The target was the ribonuclease P protein component from a Candidatus Saccharibacteria bacterium.

Target sequence: MIRRANRFHGHHSVSKVRGDVLHGRFLSLRFAPNKKHDYRLAVVVSKKVASKAVTRNRIRRRVFELVRSQGRVTNTPIDAIFYAKTADIASISAQDLADEVLSLTKKALSRLS

Starting binder sequence: NERIRRMIRAAQRTLDSLFDIQMLMIEQEEAEGDKEPSEASIEALARVRAAMLKAYEIREALKEELRQQ

In silico complex, binder last:
């Protein structure tokens, strides 16, 4: 479970993040180091990507839980913003989504070191 | 193998450009608030996503070719 303190507050704070972008099949990840002692995480799902709120919330939950359970981002003072490219994220296999989240986050953390 | 690496970098630039278009579409949606997006805007984003998927697949195929070298 990603705590509220580890989420961005409002879309304006998300739009101010400047950083490199990594592109996967389902997600893109923008990331940057931050001056906090903890991580901040957002998952952006456009209404144009998924029209139903239940679908958008399912996508956010799936990605948040993978980030939490994999434990890599949660140990780093990083701003991490995932952008959903497709509604399919709500229904693809857990393994396929987990593989992509891991690949993106490992690469992002490697570039910050 | 330098030619393949140049192709990979070009595919990455293509992905970056398509992502910028997607970001502008997201910003437009946020400016519209709770308004439902038009069919035209949904279709436009679907085309951007399809192009991003193709560019991604090209980049991954080129990476695989480089790995086989």
């Amino acid at each position: 479970m990603i705590r509220r303190a580890n989420r961005f507050h409002g879309h304006h704070s998300v739009s101010k993040v400047r950083g490199d972008v990594l592109h996967g099949r389902f997600l893109s990840l923008r990331f940057a180091p931050n001056k906090k002692h903890d991580y901040r995480l957002a998952v952006v799902v456009s209404k144009k990507v998924a029209s139903k709120a239940v679908t958008r919330n399912r996508i956010r939950r799936r990605v948040f839980e993978l980030v939490r359970s994999q434990g890599r981002v949660t140990n780093t003072p990083i701003d991490a913003i995932f952008y959903a490219k497709t509604a399919d994220i709500a229904s693809i296999s857990a393994q396929d989504l987990a593989d992509e989240v891991l690949s993106l986050t490992k690469k992002a953390l490697s570039r910050l070191s | 193998n330098e030619r393949i690496r140049r192709m990979i970098r070009a595919a990455q630039r293509t992905l970056d450009s398509l992502f910028d278009i997607q970001m502008l579409m997201i910003e437009q949606e946020e400016a519209e608030g709770d308004k439902e997006p038009s069919e035209a805007s949904i279709e436009a984003l679907a085309r951007v996503r399809a192009a991003m998927l193709k560019a991604y697949e090209i980049r991954e195929a080129l990476k695989e070719e480089l790995r086989q070298q």

All structures and effects on binding described here are computed estimates, untested by experiment.

The first step combined the binder mutations I26→A, P37→F, L45→I and R49→E, and the predicted effect was negative. R49, on helix 2, had rested against the target's V49 and K85 and hydrogen-bonded to the K85 backbone, whereas glutamate only grazed that region. F37 and I45 still touched the target's K48, but the binder's E29 lost its hydrogen bond to the target's S46. New polar contacts elsewhere, including a salt bridge from the binder's D34 to the target's K47, apparently did not compensate.

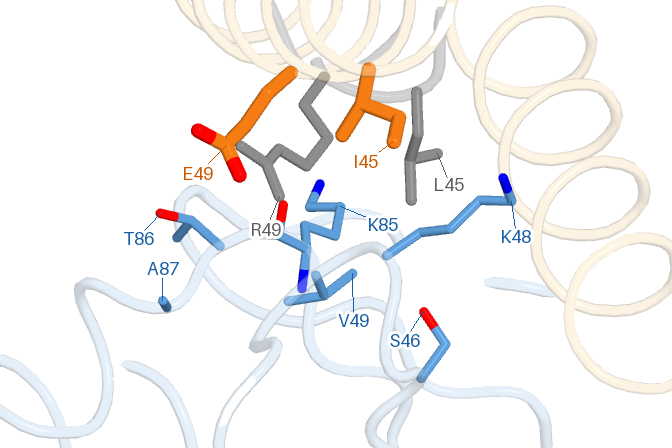
R49→E and L45→I near the target's K48, V49 and K85, with old side chains in gray, new ones in orange and target residues in blue. Throughout, dashed lines are the polar contacts of just the one model drawn; some don't hold up in repeat predictions, and the text doesn't count them.

E29→M with R49→W was predicted to be very harmful. The variant could not be placed reliably on the target, so only the old contacts offered clues. E29, on helix 1, had hydrogen-bonded to the target's S46 and the backbone of K47, which methionine could not reproduce. Tryptophan may also have been too bulky beside the target's K85.

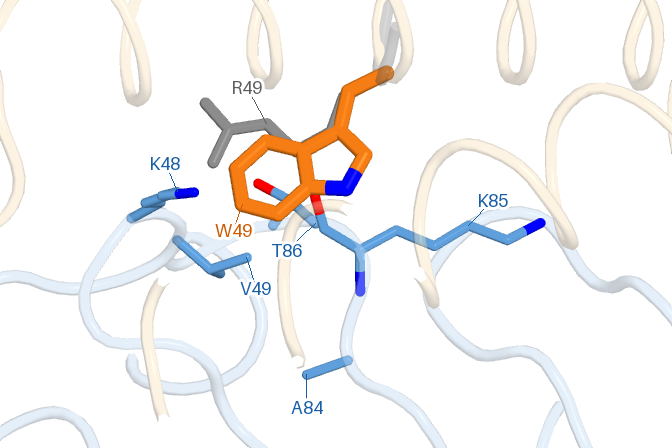
R49→W laid onto the earlier design's pose, near the target's V49 and K85.

For E29→K and L53→V, the predicted effect was strongly negative, again with no dependable binding mode. Lysine put a positive charge where a carboxylate had faced the target's K47 and K48, so repulsion was plausible. Valine shortened a helix 2 side chain that had leaned on the target's R25.

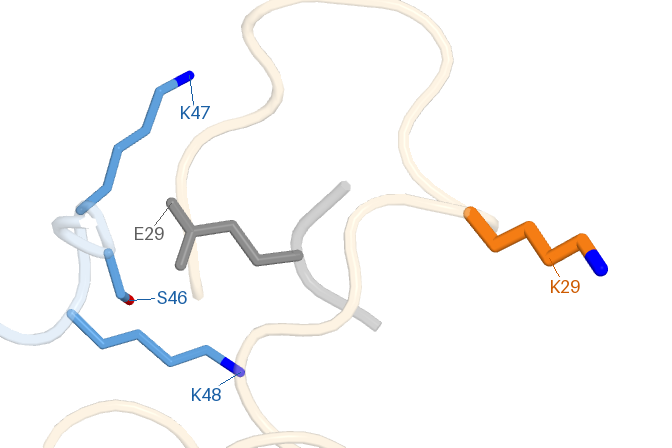
E29→K laid onto the earlier design's pose, beside the target's S46, K47 and K48.

The next step paired S41→W with R49→F and was predicted to be very harmful, leaving the binder's position uncertain. The small S41 had sat against the target's K48, where an indole might not fit. Phenylalanine, like tryptophan before it, had no way to make R49's hydrogen bond to the target's K85 backbone.

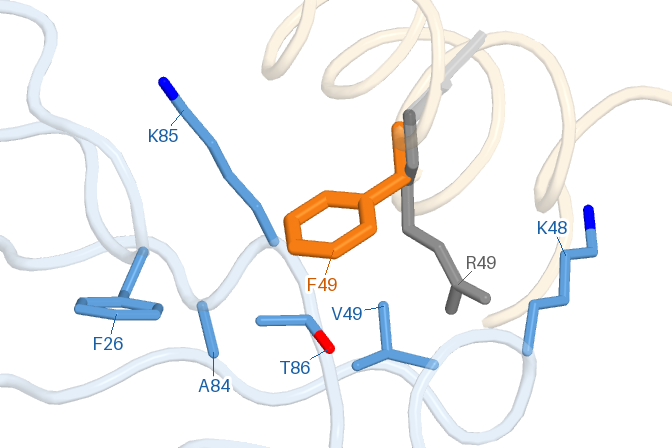
R49→F laid onto the earlier design's pose, near the target's K48, V49 and K85.

F19→Y, E29→Y and Y56→D together had a large negative predicted effect and gave no credible complex. F19 had nestled among the target's V21, H23, S28 and Y83, where an added hydroxyl might be hard to accommodate. Y56 had covered the target's H23, G24 and R25, a stretch too long for aspartate to span. With the E29 carboxylate also gone, the cause could not be narrowed down.

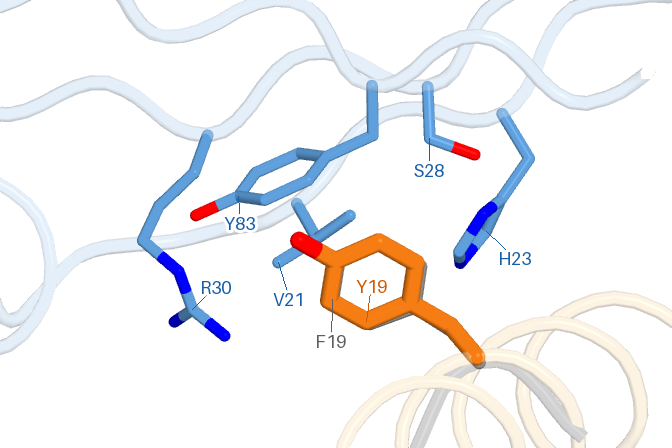
F19→Y laid onto the earlier design's pose, among the target's V21, H23, S28 and Y83.

D16→I with L53→D was predicted to be very harmful, and no trustworthy pose emerged. Isoleucine could not keep the hydrogen bond from D16, on helix 1, to the target's H23. Aspartate at 53 might have complemented the target's R25, but it replaced a nonpolar contact with a short, charged group that favors helices less.

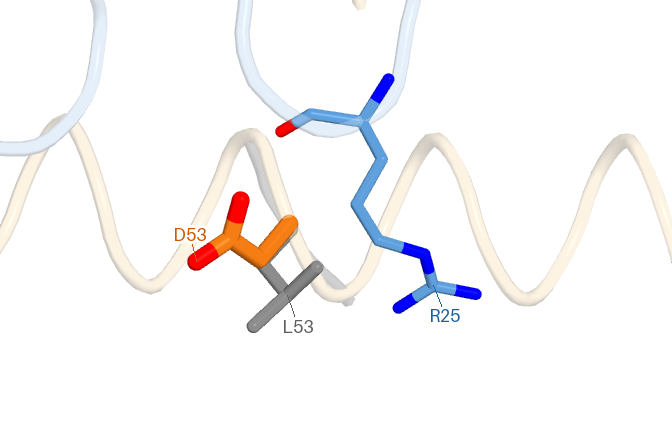
L53→D laid onto the earlier design's pose, next to the target's R25.

With D16→W, P37→T and Y56→Q, the predicted effect was sharply negative and the docking unresolved. Both D16 and Y56 had engaged the target's H23, so that site was probably disturbed from two sides. Threonine also removed the rigid proline that had lain against the target's K47 and K48 in the loop between the binder's helices.

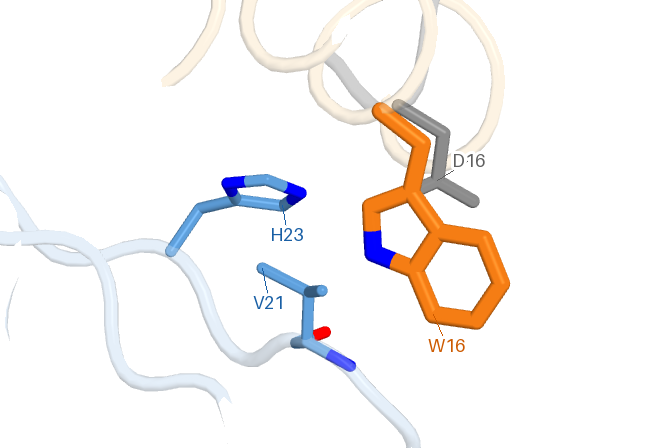
D16→W laid onto the earlier design's pose, near the target's V21 and H23.

The combination of I26→L, E29→D and I42→H was predicted to be harmful, though less severely. Its placement was also doubtful. Aspartate kept the charge of E29 but may have lacked the reach for the target's K47 backbone. I26 had only brushed the target's V44, S46 and Y83, while I42 had offered a nonpolar surface to its K48.

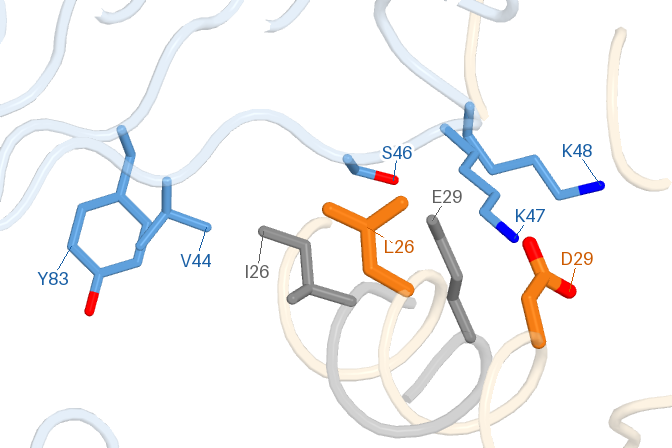
E29→D and I26→L near the target's V44, S46, K47, K48 and Y83.

T14→I and M25→F came next, with a strongly positive predicted effect. Residue 14 made no lasting contact with the target in either form. M25 had met the target's K48 through a backbone hydrogen bond, whereas F25 lay against that lysine, whose long aliphatic stem suits an aromatic ring. Nearby on helix 1, I26 settled onto the target's Y83, E29 gained a salt bridge with K48, and Q22 bonded to the A84 backbone. The helix seemed better seated, although neither mutation was tested alone. This variant became the parent sequence.

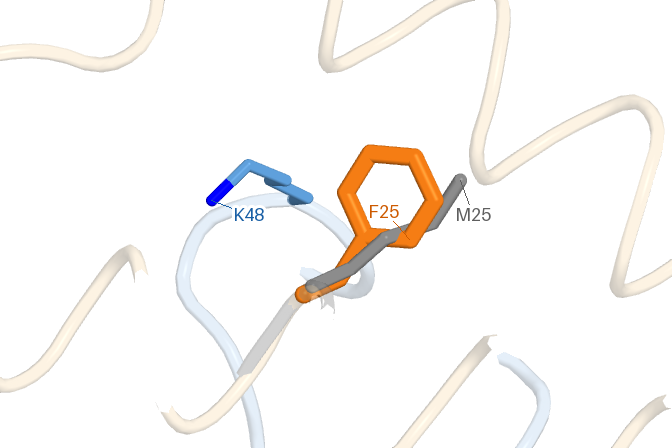
M25→F beside the target's K48.

On that background, E29→R with D34→F was predicted to be very harmful, and the binder had no well-defined position. Arginine replaced the salt-bridge partner of the target's K48 with a like charge. D34, in the loop, had been only in glancing contact with the target's K47, so removing it probably mattered less, though it further reduced the negative charge facing those lysines.

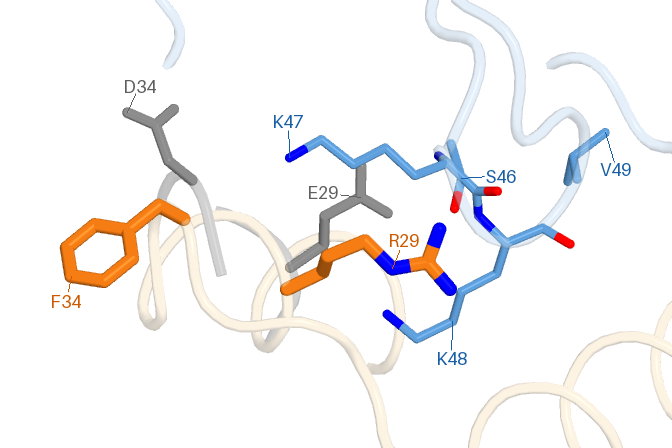
E29→R and D34→F laid onto the earlier design's pose, near the target's S46, K47 and K48.

The predicted effect of I26→T, E29→R and K63→E was also strongly negative. Here the model showed R29 making no stable contact, giving up all that glutamate had done at the target's S46, K47 and K48. T26 touched the target's S46 in place of V44 and Y83, and the binder's S41 and I42 came away from K48. E63 removed a like-charge encounter with the target's K107 but found no partner.

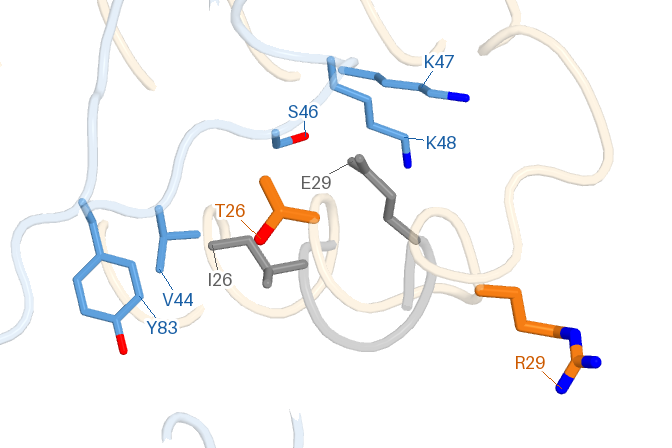
E29→R and I26→T near the target's V44, S46, K47, K48 and Y83.

Another step made I14→T, I42→K, R49→E and M52→K, and was predicted to be very harmful. E49 still touched the target's K85 but lost arginine's hydrogen bonds to the K48 and K85 backbones, plausibly because a carboxylate cannot donate to a carbonyl. K52 kept methionine's contact with K85 while bringing a like charge to it. K42 hardly reached the target's K48, and the salt bridge from the binder's E29 disappeared. Residue 14 stayed clear of the target.

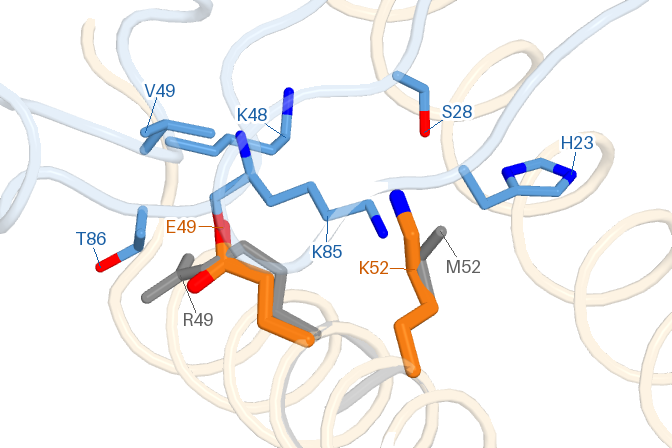
R49→E and M52→K near the target's K48, V49 and K85.

F25→D, Y56→R and R59→K were predicted to be harmless, with essentially no net change, and the parent sequence was kept. D25 retained contact with the target's K48 and added a salt bridge. R56 lay along the target's H23 and G24 and bonded to the H23 backbone, as R59 had done before lysine replaced it and disengaged. Hydrogen bonds from the binder's D16, Q22 and E29 were lost, so gains and losses may have canceled.

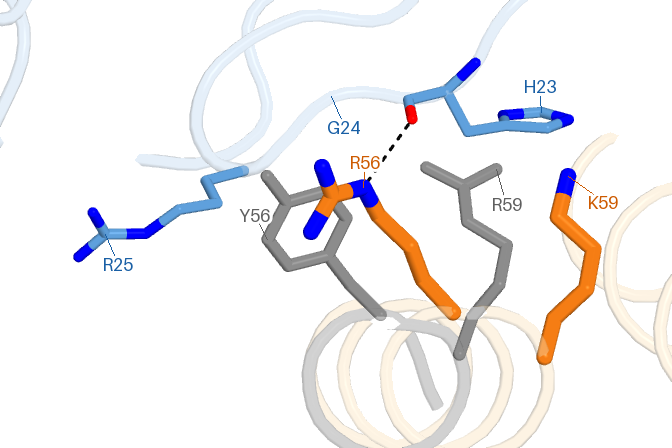
Y56→R and R59→K beside the target's H23, G24 and R25.

A10→R, M23→Q and R49→N had a positive predicted effect and were carried into the parent sequence. Residue 10 did not engage the target, and Q23 rested on the target's Y83 as methionine had. N49 gave up the contacts with the target's K48 and V49 but kept the hydrogen bond to the K85 backbone. Unlike glutamate or the aromatics, asparagine offered a compact donor, and it removed a positive charge from a basic patch. That may have helped, but the contacts alone did not explain the gain.

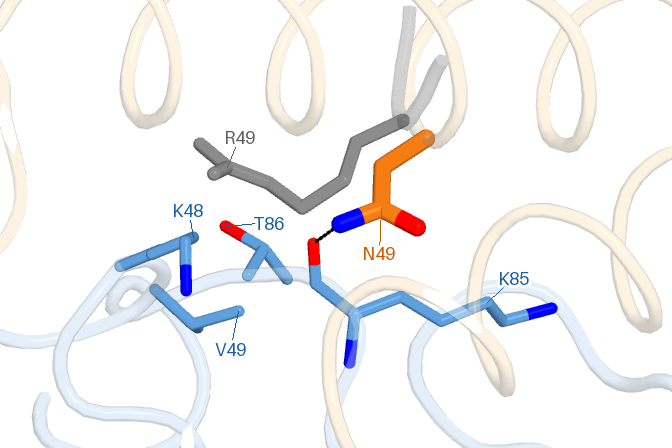
R49→N near the target's K48, V49 and K85.

The binder mutations R47→A and A55→V made no appreciable predicted difference and were not retained. Both positions lay on helix 2, with no persistent target contact before or after.

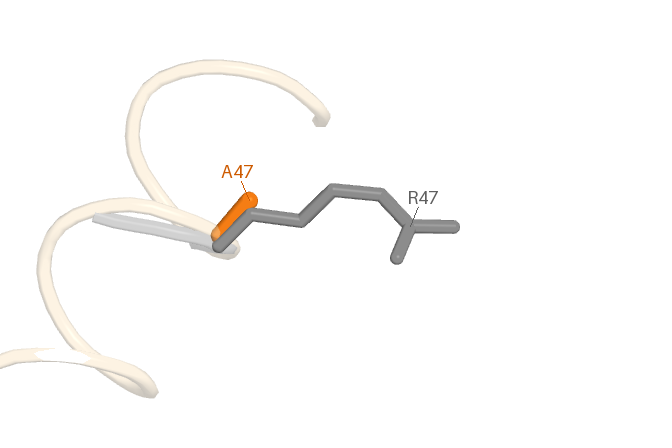
R47→A, with no target residue close enough to be drawn.

Q12→N, F25→Y, A40→E and I42→K were predicted to be helpful, and gave the new parent sequence. N12 dropped a faint contact with the target's V21 and H23, and E40 made none. Y25 met the target's K48 through a backbone hydrogen bond, while the salt bridge from the binder's E29 was lost. K42 lay against K48 as isoleucine had, so that lysine was tolerable in this setting, despite appearing in an earlier unfavorable combination. The contacts gave no clear reason for the improvement.

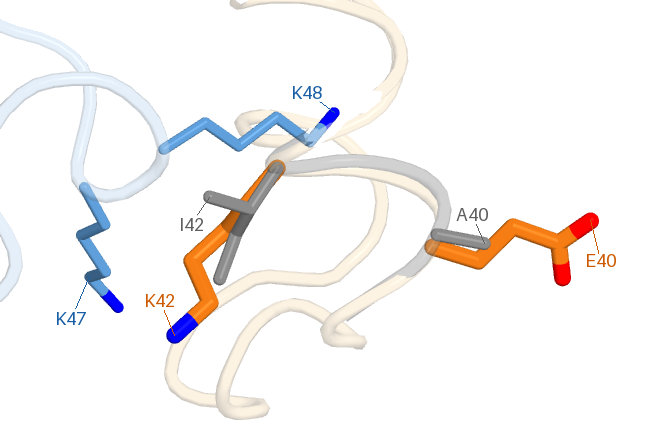
I42→K and A40→E near the target's K47 and K48.

For I26→Y, E29→D and Y56→E, the predicted effect was strongly negative. Y26 actually extended its contacts, adding a hydrogen bond to the target's A84 backbone. D29 kept the bond to the target's S46 and formed a salt bridge with K48, but no longer reached K47. E56 held on to the target's G24 while losing R25. The shorter side chains at 29 and 56 may have cost more than the new bonds returned, though the larger Y26 could also have been responsible.

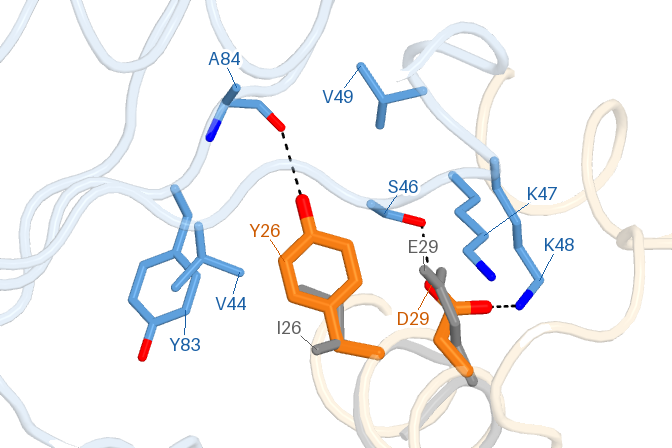
I26→Y and E29→D near the target's V44, S46, K47, K48, Y83 and A84.

The best design was therefore the parent sequence from step 16, carrying A10→R, Q12→N, T14→I, M23→Q, M25→Y, A40→E, I42→K and R49→N. Its interface was modeled with confidence, and it was predicted to bind far better than the starting binder.

Final binder sequence: NERIRRMIRRANRILDSLFDIQQLYIEQEEAEGDKEPSEESKEALARVNAAMLKAYEIREALKEELRQQ

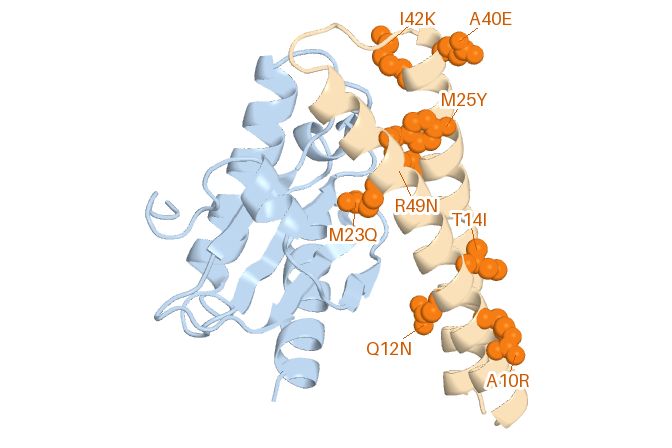
The final complex, with the target in pale blue, the binder in pale orange and side chains that differ from the start as orange spheres.

The predictions favored a binder that engaged both the target's S46–K48 loop and its strand surface around H23 and Y83. At the loop, they favored glutamate at binder position 29, long enough to bond to both S46 and the K47 backbone. Every variant that replaced it fared worse, even with aspartate, although other mutations always came along. Around the target's K48, the best designs had an aromatic residue at 25, with P37, a small S41 and L45 close by. Aspartate was tolerated at 25 in one combination, and either isoleucine or lysine served at 42.

On the strands, the favored arrangement kept F19 among the target's V21, H23, S28 and Y83, I26 against V44 and Y83, and D16 bonded to H23. Helix 2 contributed a compact hydrogen-bond donor at 49 and methionine at 52 for the target's K85, along with Y56 over G24 and R25, E57 paired with R25, and R59 at the H23 backbone. The predictions argued against positive charge at 29, aromatic or acidic residues at 49, and hydrophobic replacements for D16. At 56 they tolerated arginine but disfavored combinations with aspartate, glutamate or glutamine. Although these target surfaces were rich in lysine and arginine, added acidic residues did not reliably help, and reach and backbone hydrogen bonding seemed to matter as much as charge.